The target was a DUF4926 domain-containing protein from Pedobacter.

Target sequence: MKILNQDTPTGELNDLKVGDKISNGIGTFGEIDSIIFESGDGYWEYTFALVGGDFIQVKKLIPTC

Starting minibinder sequence: GPSLDELLLYPDGILRIRIVVKGNRITLTIEATSKKRSGVYTVEVKSYRMYIDEEDNHIYLVVEQDGKEYKFDLNKQRLVEVREQ

Folding the sequences together gives this model.
Amino acid sequence: MKILNQDTPTGELNDLKVGDKISNGIGTFGEIDSIIFESGDGYWEYTFALVGGDFIQVKKLIPTC
Amino acid sequence: GPSLDELLLYPDGILRIRIVVKGNRITLTIEATSKKRSGVYTVEVKSYRMYIDEEDNHIYLVVEQDGKEYKFDLNKQRLVEVREQ
């Protein structure tokens, strides 16, 4: 089971797939049901929706320009 | 049907990208903005991959739709290459 937090390398986040089992290390864990990636102003955000309704989100702050 | 070729209307535009993966479907939503126009495009794609280029340290997104590959620089928020397969 992979533990995700804000320090998780972006390459590891990019490799996650529906069906993988993940945890935030502080009580939320489960199997990925869907993946949402969003590029925003100065950030990228990964949302892993879990079977059962919980979410794990990781936000990466990215310099623009 | 919608096509990523519409992004060619935004050669120097800014593209905000959202990817949703659920079941066997991959949905890409792109908010495109240029000096003259804006638009929102939602398409299903066959596949996608993201990688970090070690030379510029940018994240690139490559998607496959309708026999073409579309490459986006996610740091610059731009479409940078289209390849026929």

All structures and binding outcomes described here came from computation, and none from measurement.

Step 1 made two mutations in the binder, M to N at position 50 and N to Y at position 75. M50 had rested against target N14 and F37, and N75 against target W44. With both mutations, the modelled complex seemed more loosely bound than the starting one. N50 hydrogen-bonded to target N14 but lost target F37, while Y75 left target W44 for target I62. Reduced cover of the two aromatic rings may explain the decline, although neither mutation was tested alone.

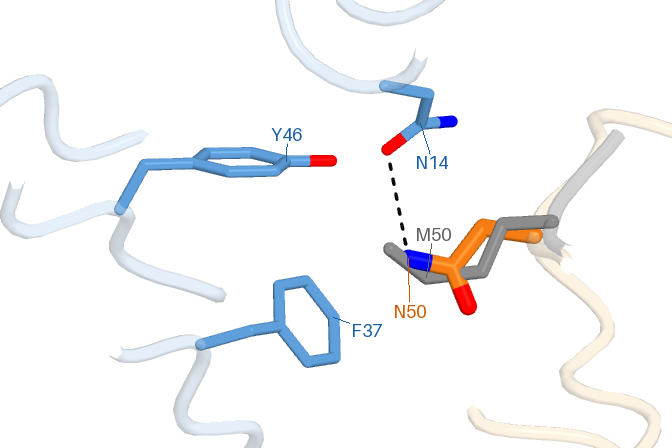
M to N at binder position 50 beside target N14, F37 and Y46, with the old side chain in gray, the new one in orange and target residues in blue. Throughout, dashed lines are the polar contacts of just the one model drawn; the text goes by what most predictions agree on, which may be fewer bonds.

Step 2 combined I to Y at position 59 with L to K at position 74. Binder I59 had touched target T10 and W44, and the loop residue L74 had lain against target F37 and W44. Given this pair, the binder was predicted to bind worse. Y59 kept contact with target W44 and hydrogen-bonded to target S39, but K74 only grazed target S39, G40 and G42. Binder I52 gained packing on target T10 and W44, while binder N75 lost its contact with the latter. A charged side chain may have been a poor match for the aromatic surface that leucine had covered.

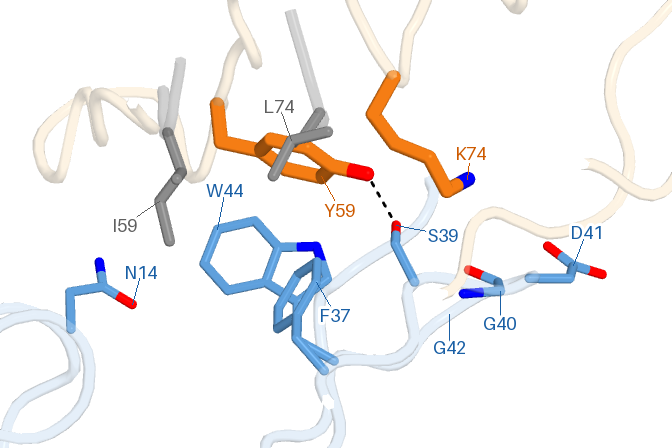
I to Y at position 59 and L to K at position 74, with target residues including F37, S39 and W44.

Step 3 changed L to F at position 74, again replacing the leucine that contacted target F37 and W44. Compared with the best design so far, still the starting one, this produced much looser predicted binding. F74 met target F37 and S39 but no longer reached target W44. Hydrophobicity alone was apparently insufficient here, and leucine's shape probably fitted the two rings better.

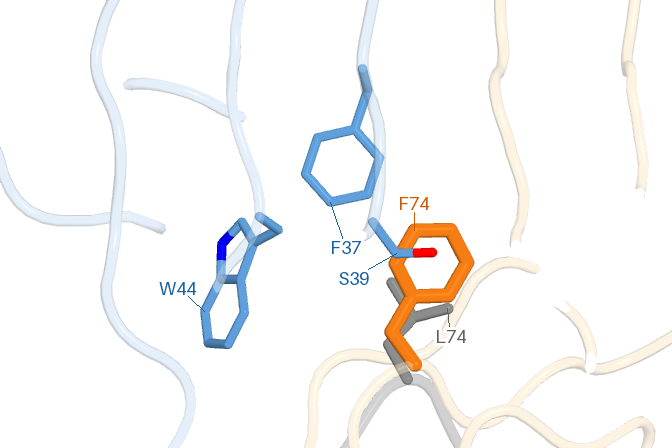
L to F at position 74, with target F37, S39 and W44.

Step 4 examined N to I at position 75, a loop residue lying against target W44. The prediction was essentially no effect on binding, and the mutation was not kept. I75 touched the same ring, suggesting that this contact did not depend on the asparagine amide.

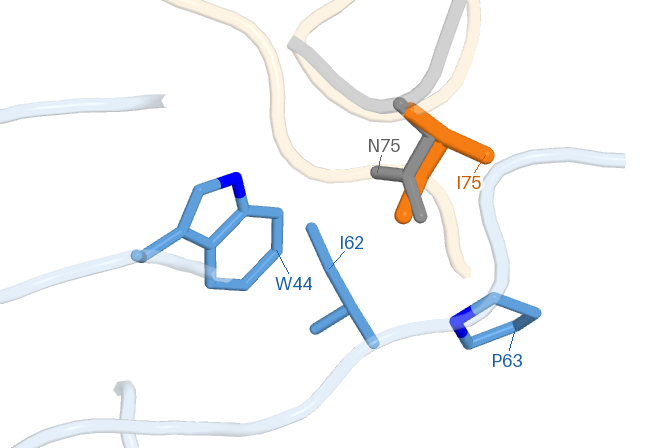
N to I at position 75, with target W44, I62 and P63.

Step 5 paired I to N at position 19 with M to V at position 50. Both original side chains had touched target F37, with I19 also bonding to its backbone and M50 also contacting target N14. Introducing the pair lowered predicted binding. N19 kept the backbone hydrogen bond and V50 stayed against target N14, but neither side chain covered target F37. Binder L74 and N75 also lost target W44, and binder I59 lost target T10. The replacements were probably too short or too polar to sustain this nonpolar cluster.

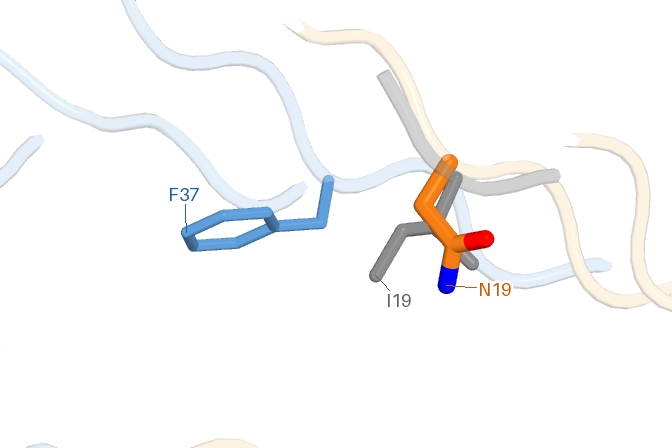
I to N at position 19, with target F37.

Step 6 changed L to M at position 15, a residue in the binder's first strand with no stable target contact. The variant was expected to bind about as well as the starting design, which was retained. M15 only brushed target S39, consistent with a position at the margin of the interface.

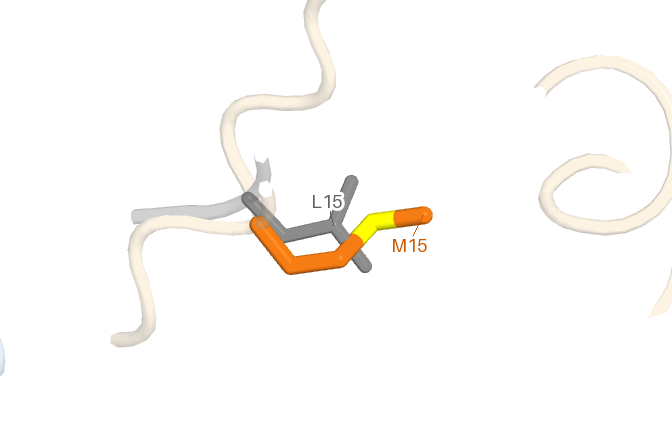
L to M at position 15, with no target residue near enough to be drawn.

Step 7 changed K to A at position 22, where lysine had formed a salt bridge with target D33 and leaned on target S34. With alanine, the modelled complex seemed about as tightly bound, and the mutation was set aside. A22 lost the salt bridge and scarcely reached target S34. The charge pair therefore appeared to contribute little, as is common for salt bridges exposed to water.

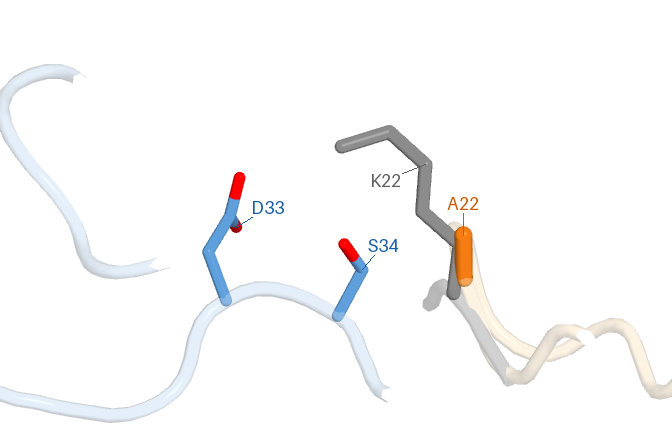
K to A at position 22, with target D33 and S34.

Step 8 changed I to K at position 19, where isoleucine had engaged target F37 through both backbone and side chain. Given this mutation, the binder was predicted to bind better, and it became the best design so far. K19 preserved both interactions, and binder R16 gained a salt bridge with target D41. Lysine's long hydrocarbon stem can lie against an aromatic ring, and its flexibility may have let the strand settle so that R16 could reach its partner.

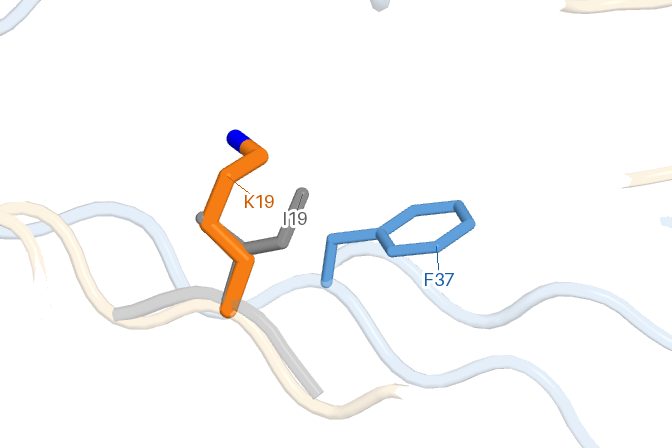
I to K at position 19, with target F37.

Step 9 added three mutations to the K19 design: V to F at position 20, M to L at position 50 and L to G at position 74. V20 had contacted target I36, M50 target N14 and F37, and L74 target F37 and W44. Relative to the best design so far, the combination produced much looser predicted binding. The binder could not be placed reliably, so no new contacts could be assigned. Loss of the L74 side chain was a plausible cause given step 3, but the other mutations may have contributed.

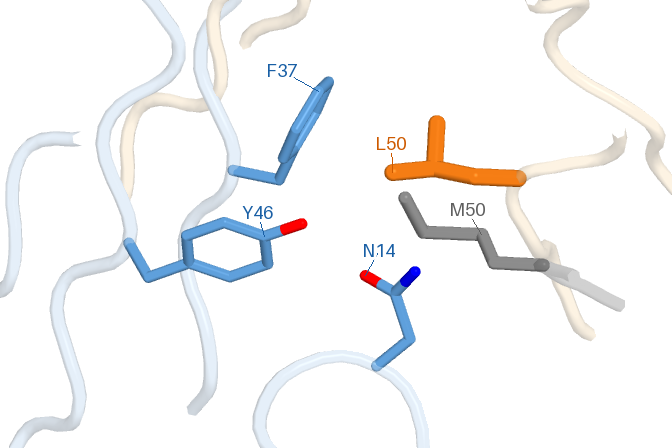
M to L at position 50, with the variant laid onto the earlier design's pose beside target N14, F37 and Y46.

Step 10 examined I to L at position 17 with G to A at position 23. I17 had paired with the backbone of target S39, and G23 had lightly touched target D33. The predicted effect on binding was negligible, and neither mutation was kept. L17 maintained the backbone pairing, which probably depended little on the side chain, and A23 made no lasting contact. New hydrogen bonds from binder L74 to target W44 and binder Q77 to target S39 brought no evident net benefit.

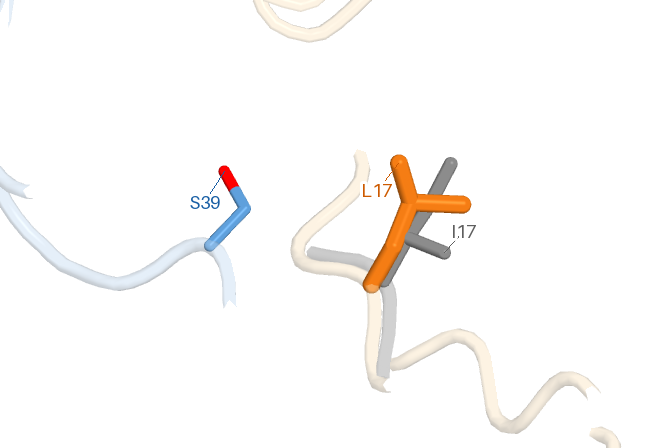
I to L at position 17, with target S39.

Step 11 combined K to L at position 19 with E to R at position 31. K19 had lain against target F37, whereas E31 had no regular target partner. Introducing the pair raised predicted binding, and both mutations were carried forward. L19 kept the backbone bond and packing with target F37, binder R16 settled against target G40 and D41, and the backbone of binder L74 hydrogen-bonded to target W44. Leucine may have suited the ring by covering it without a charge. R31 made no stable contact, but a longer-range attraction to the acidic target could not be excluded.

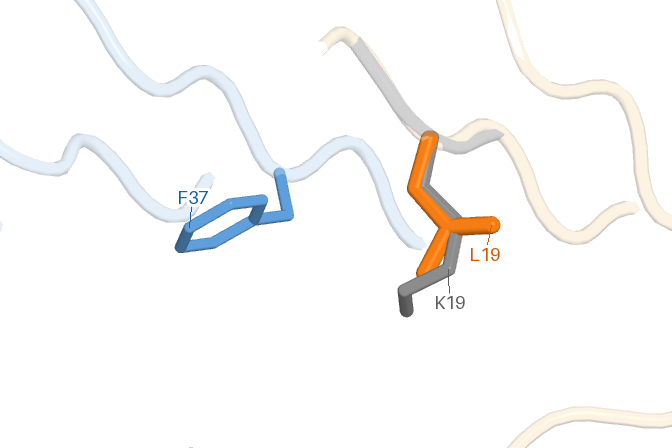
K to L at position 19, with target F37.

Step 12 changed G to A at position 39, in the binder's third strand, where glycine had no persistent target contact. This variant was expected to bind about as well as the best design so far and was not adopted. Binder A39 likewise stayed clear of the target, so the added methyl group probably had nothing to contribute.

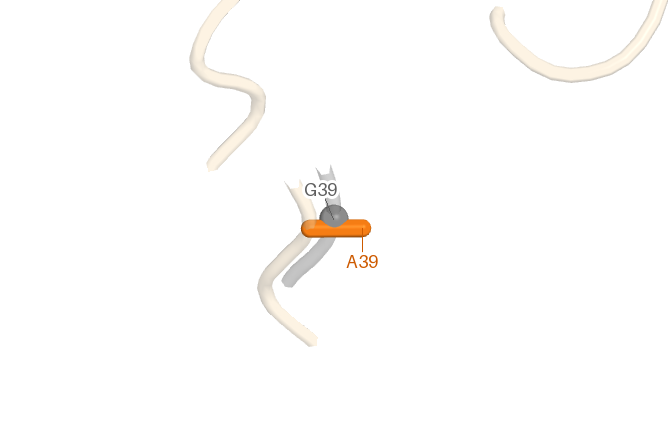
G to A at binder position 39, with no target residue close enough to show.

Step 13 made the mutations D to E at position 5, R to E at position 31 and I to P at position 52. Of the old residues only I52 had reached the target, grazing its G11 and N14. With these mutations, the modelled complex seemed more loosely bound. None of the new residues held a target contact, and binder R16 lost its interactions with target G40 and D41. Proline, which lacks a backbone NH, may have distorted the third strand, or the restored negative charge at position 31 may have been unfavorable.

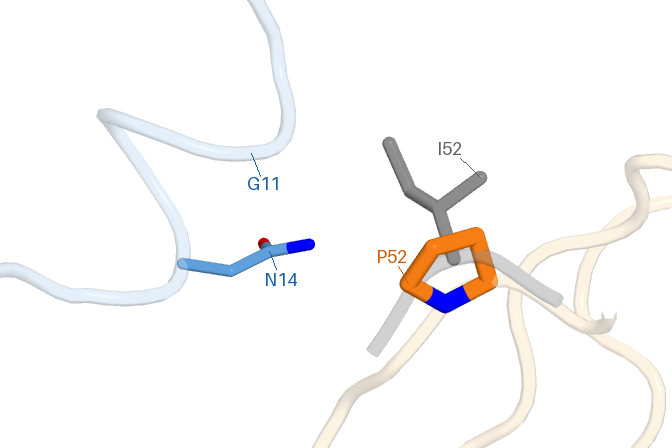
I to P at position 52, with target G11 and N14.

Step 14 combined L to I at position 19, V to R at position 21 and N to D at position 75. L19 and V21 had paired with target F37 and I35, respectively, and N75 had touched target W44. Given all three, the binder was predicted to bind far worse. Those contacts nevertheless survived, and the losses elsewhere, packing of binder R16 on target D41 and a hydrogen bond from binder Q77 to target S39, did not readily explain so large a drop. The return to isoleucine, disfavored in step 8, may have played a part.

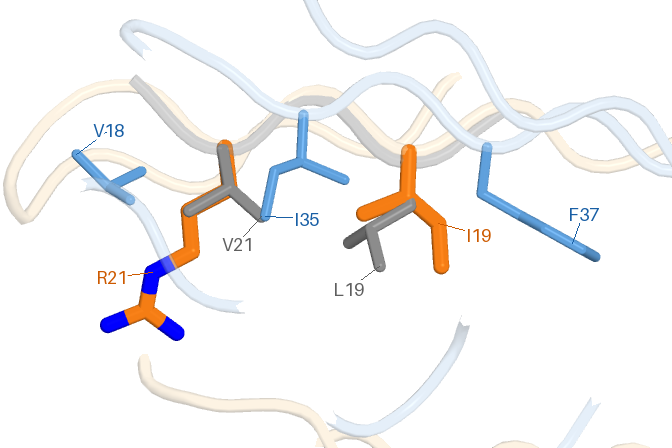
V to R at position 21 and L to I at position 19, with target V18, I35 and F37.

Step 15 introduced I to M at position 17, I to N at position 59 and V to A at position 62. I17 had bonded to the backbone of target S39, I59 had rested on target T10 and W44, and binder V62 had no stable target contact. Compared with the best design so far, the set produced tighter predicted binding, and all three were kept. M17 preserved the backbone bond and A62 remained out of contact. N59 stayed against target W44 and hydrogen-bonded to target N14 and Y46, while binder M50 gained target Y46 and binder I52 gained target T10. A small amide satisfying polar groups beside the aromatic patch was a plausible explanation, although N59 was not tested alone.

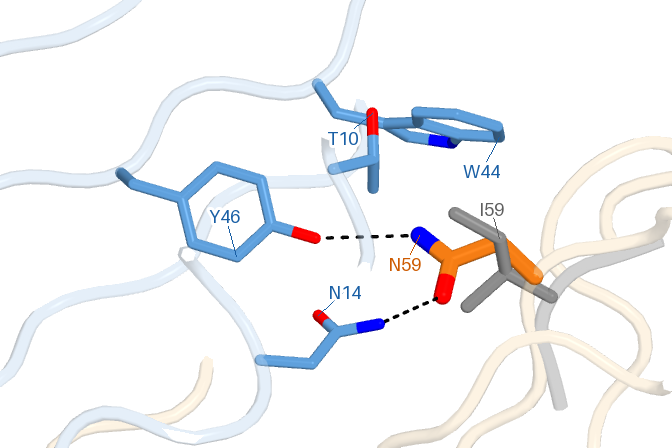
I to N at position 59, with target T10, N14, W44 and Y46.

Step 16 examined V to I at position 21, K to R at position 22 and Y to F at position 51. V21 had paired with target I35, K22 had touched target S34, and Y51 had skimmed target N14. Binding was predicted to be essentially unchanged, and the mutations were not retained. I21 added side-chain contact with target I35, while R22 and F51 behaved like their predecessors, as might be expected of conservative replacements.

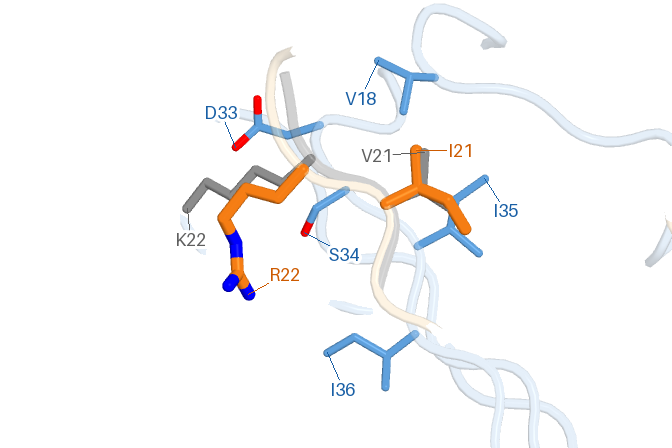
V to I at position 21 and K to R at position 22, with target V18, D33, S34, I35 and I36.

The best design overall came from step 15. It differed from the start by M17, L19, R31, N59 and A62, had a confidently modelled interface, and was predicted to bind far better.

Final sequence: GPSLDELLLYPDGILRMRLVVKGNRITLTIRATSKKRSGVYTVEVKSYRMYIDEEDNHNYLAVEQDGKEYKFDLNKQRLVEVREQ

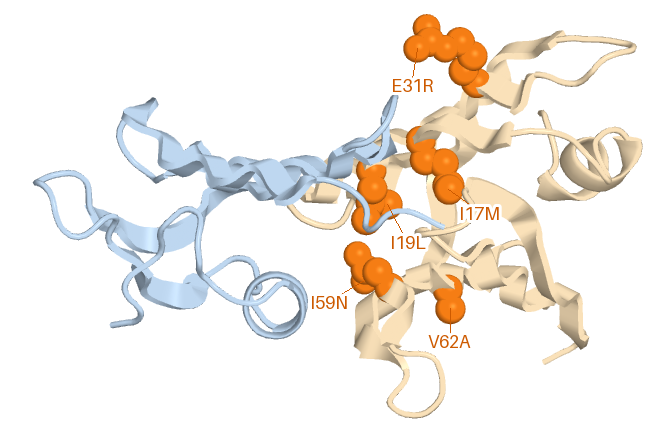
The whole final complex, with the target in pale blue, the binder in pale orange and side chains that differ from the start as orange spheres.

The predictions favored a binder whose first strand paired, through the backbone at positions 17, 19 and 21, with target S39, F37 and I35. Along that strand, binder R18 and V20 covered target I36, and binder R16 supplied a positive charge for target D41. Position 19 did best with a side chain unbranched at the beta carbon and long enough to lie on target F37, either lysine or, together with R31, leucine. The aromatic patch of target F37, W44 and Y46 was best served by methionine at binder position 50 and leucine at 74, with asparagine at 59 offering hydrogen bonds to target N14 and Y46. Binder positions 15, 17 and 22 tolerated the replacements tried, and position 75 accepted asparagine or isoleucine against target W44.

The predictions argued most directly against replacing binder L74, even with hydrophobic phenylalanine. On the weaker evidence of combined mutations, they also disfavored replacing binder M50 or placing asparagine at position 19, arginine at 21, proline at 52, tyrosine at 59, or tyrosine or aspartate at 75.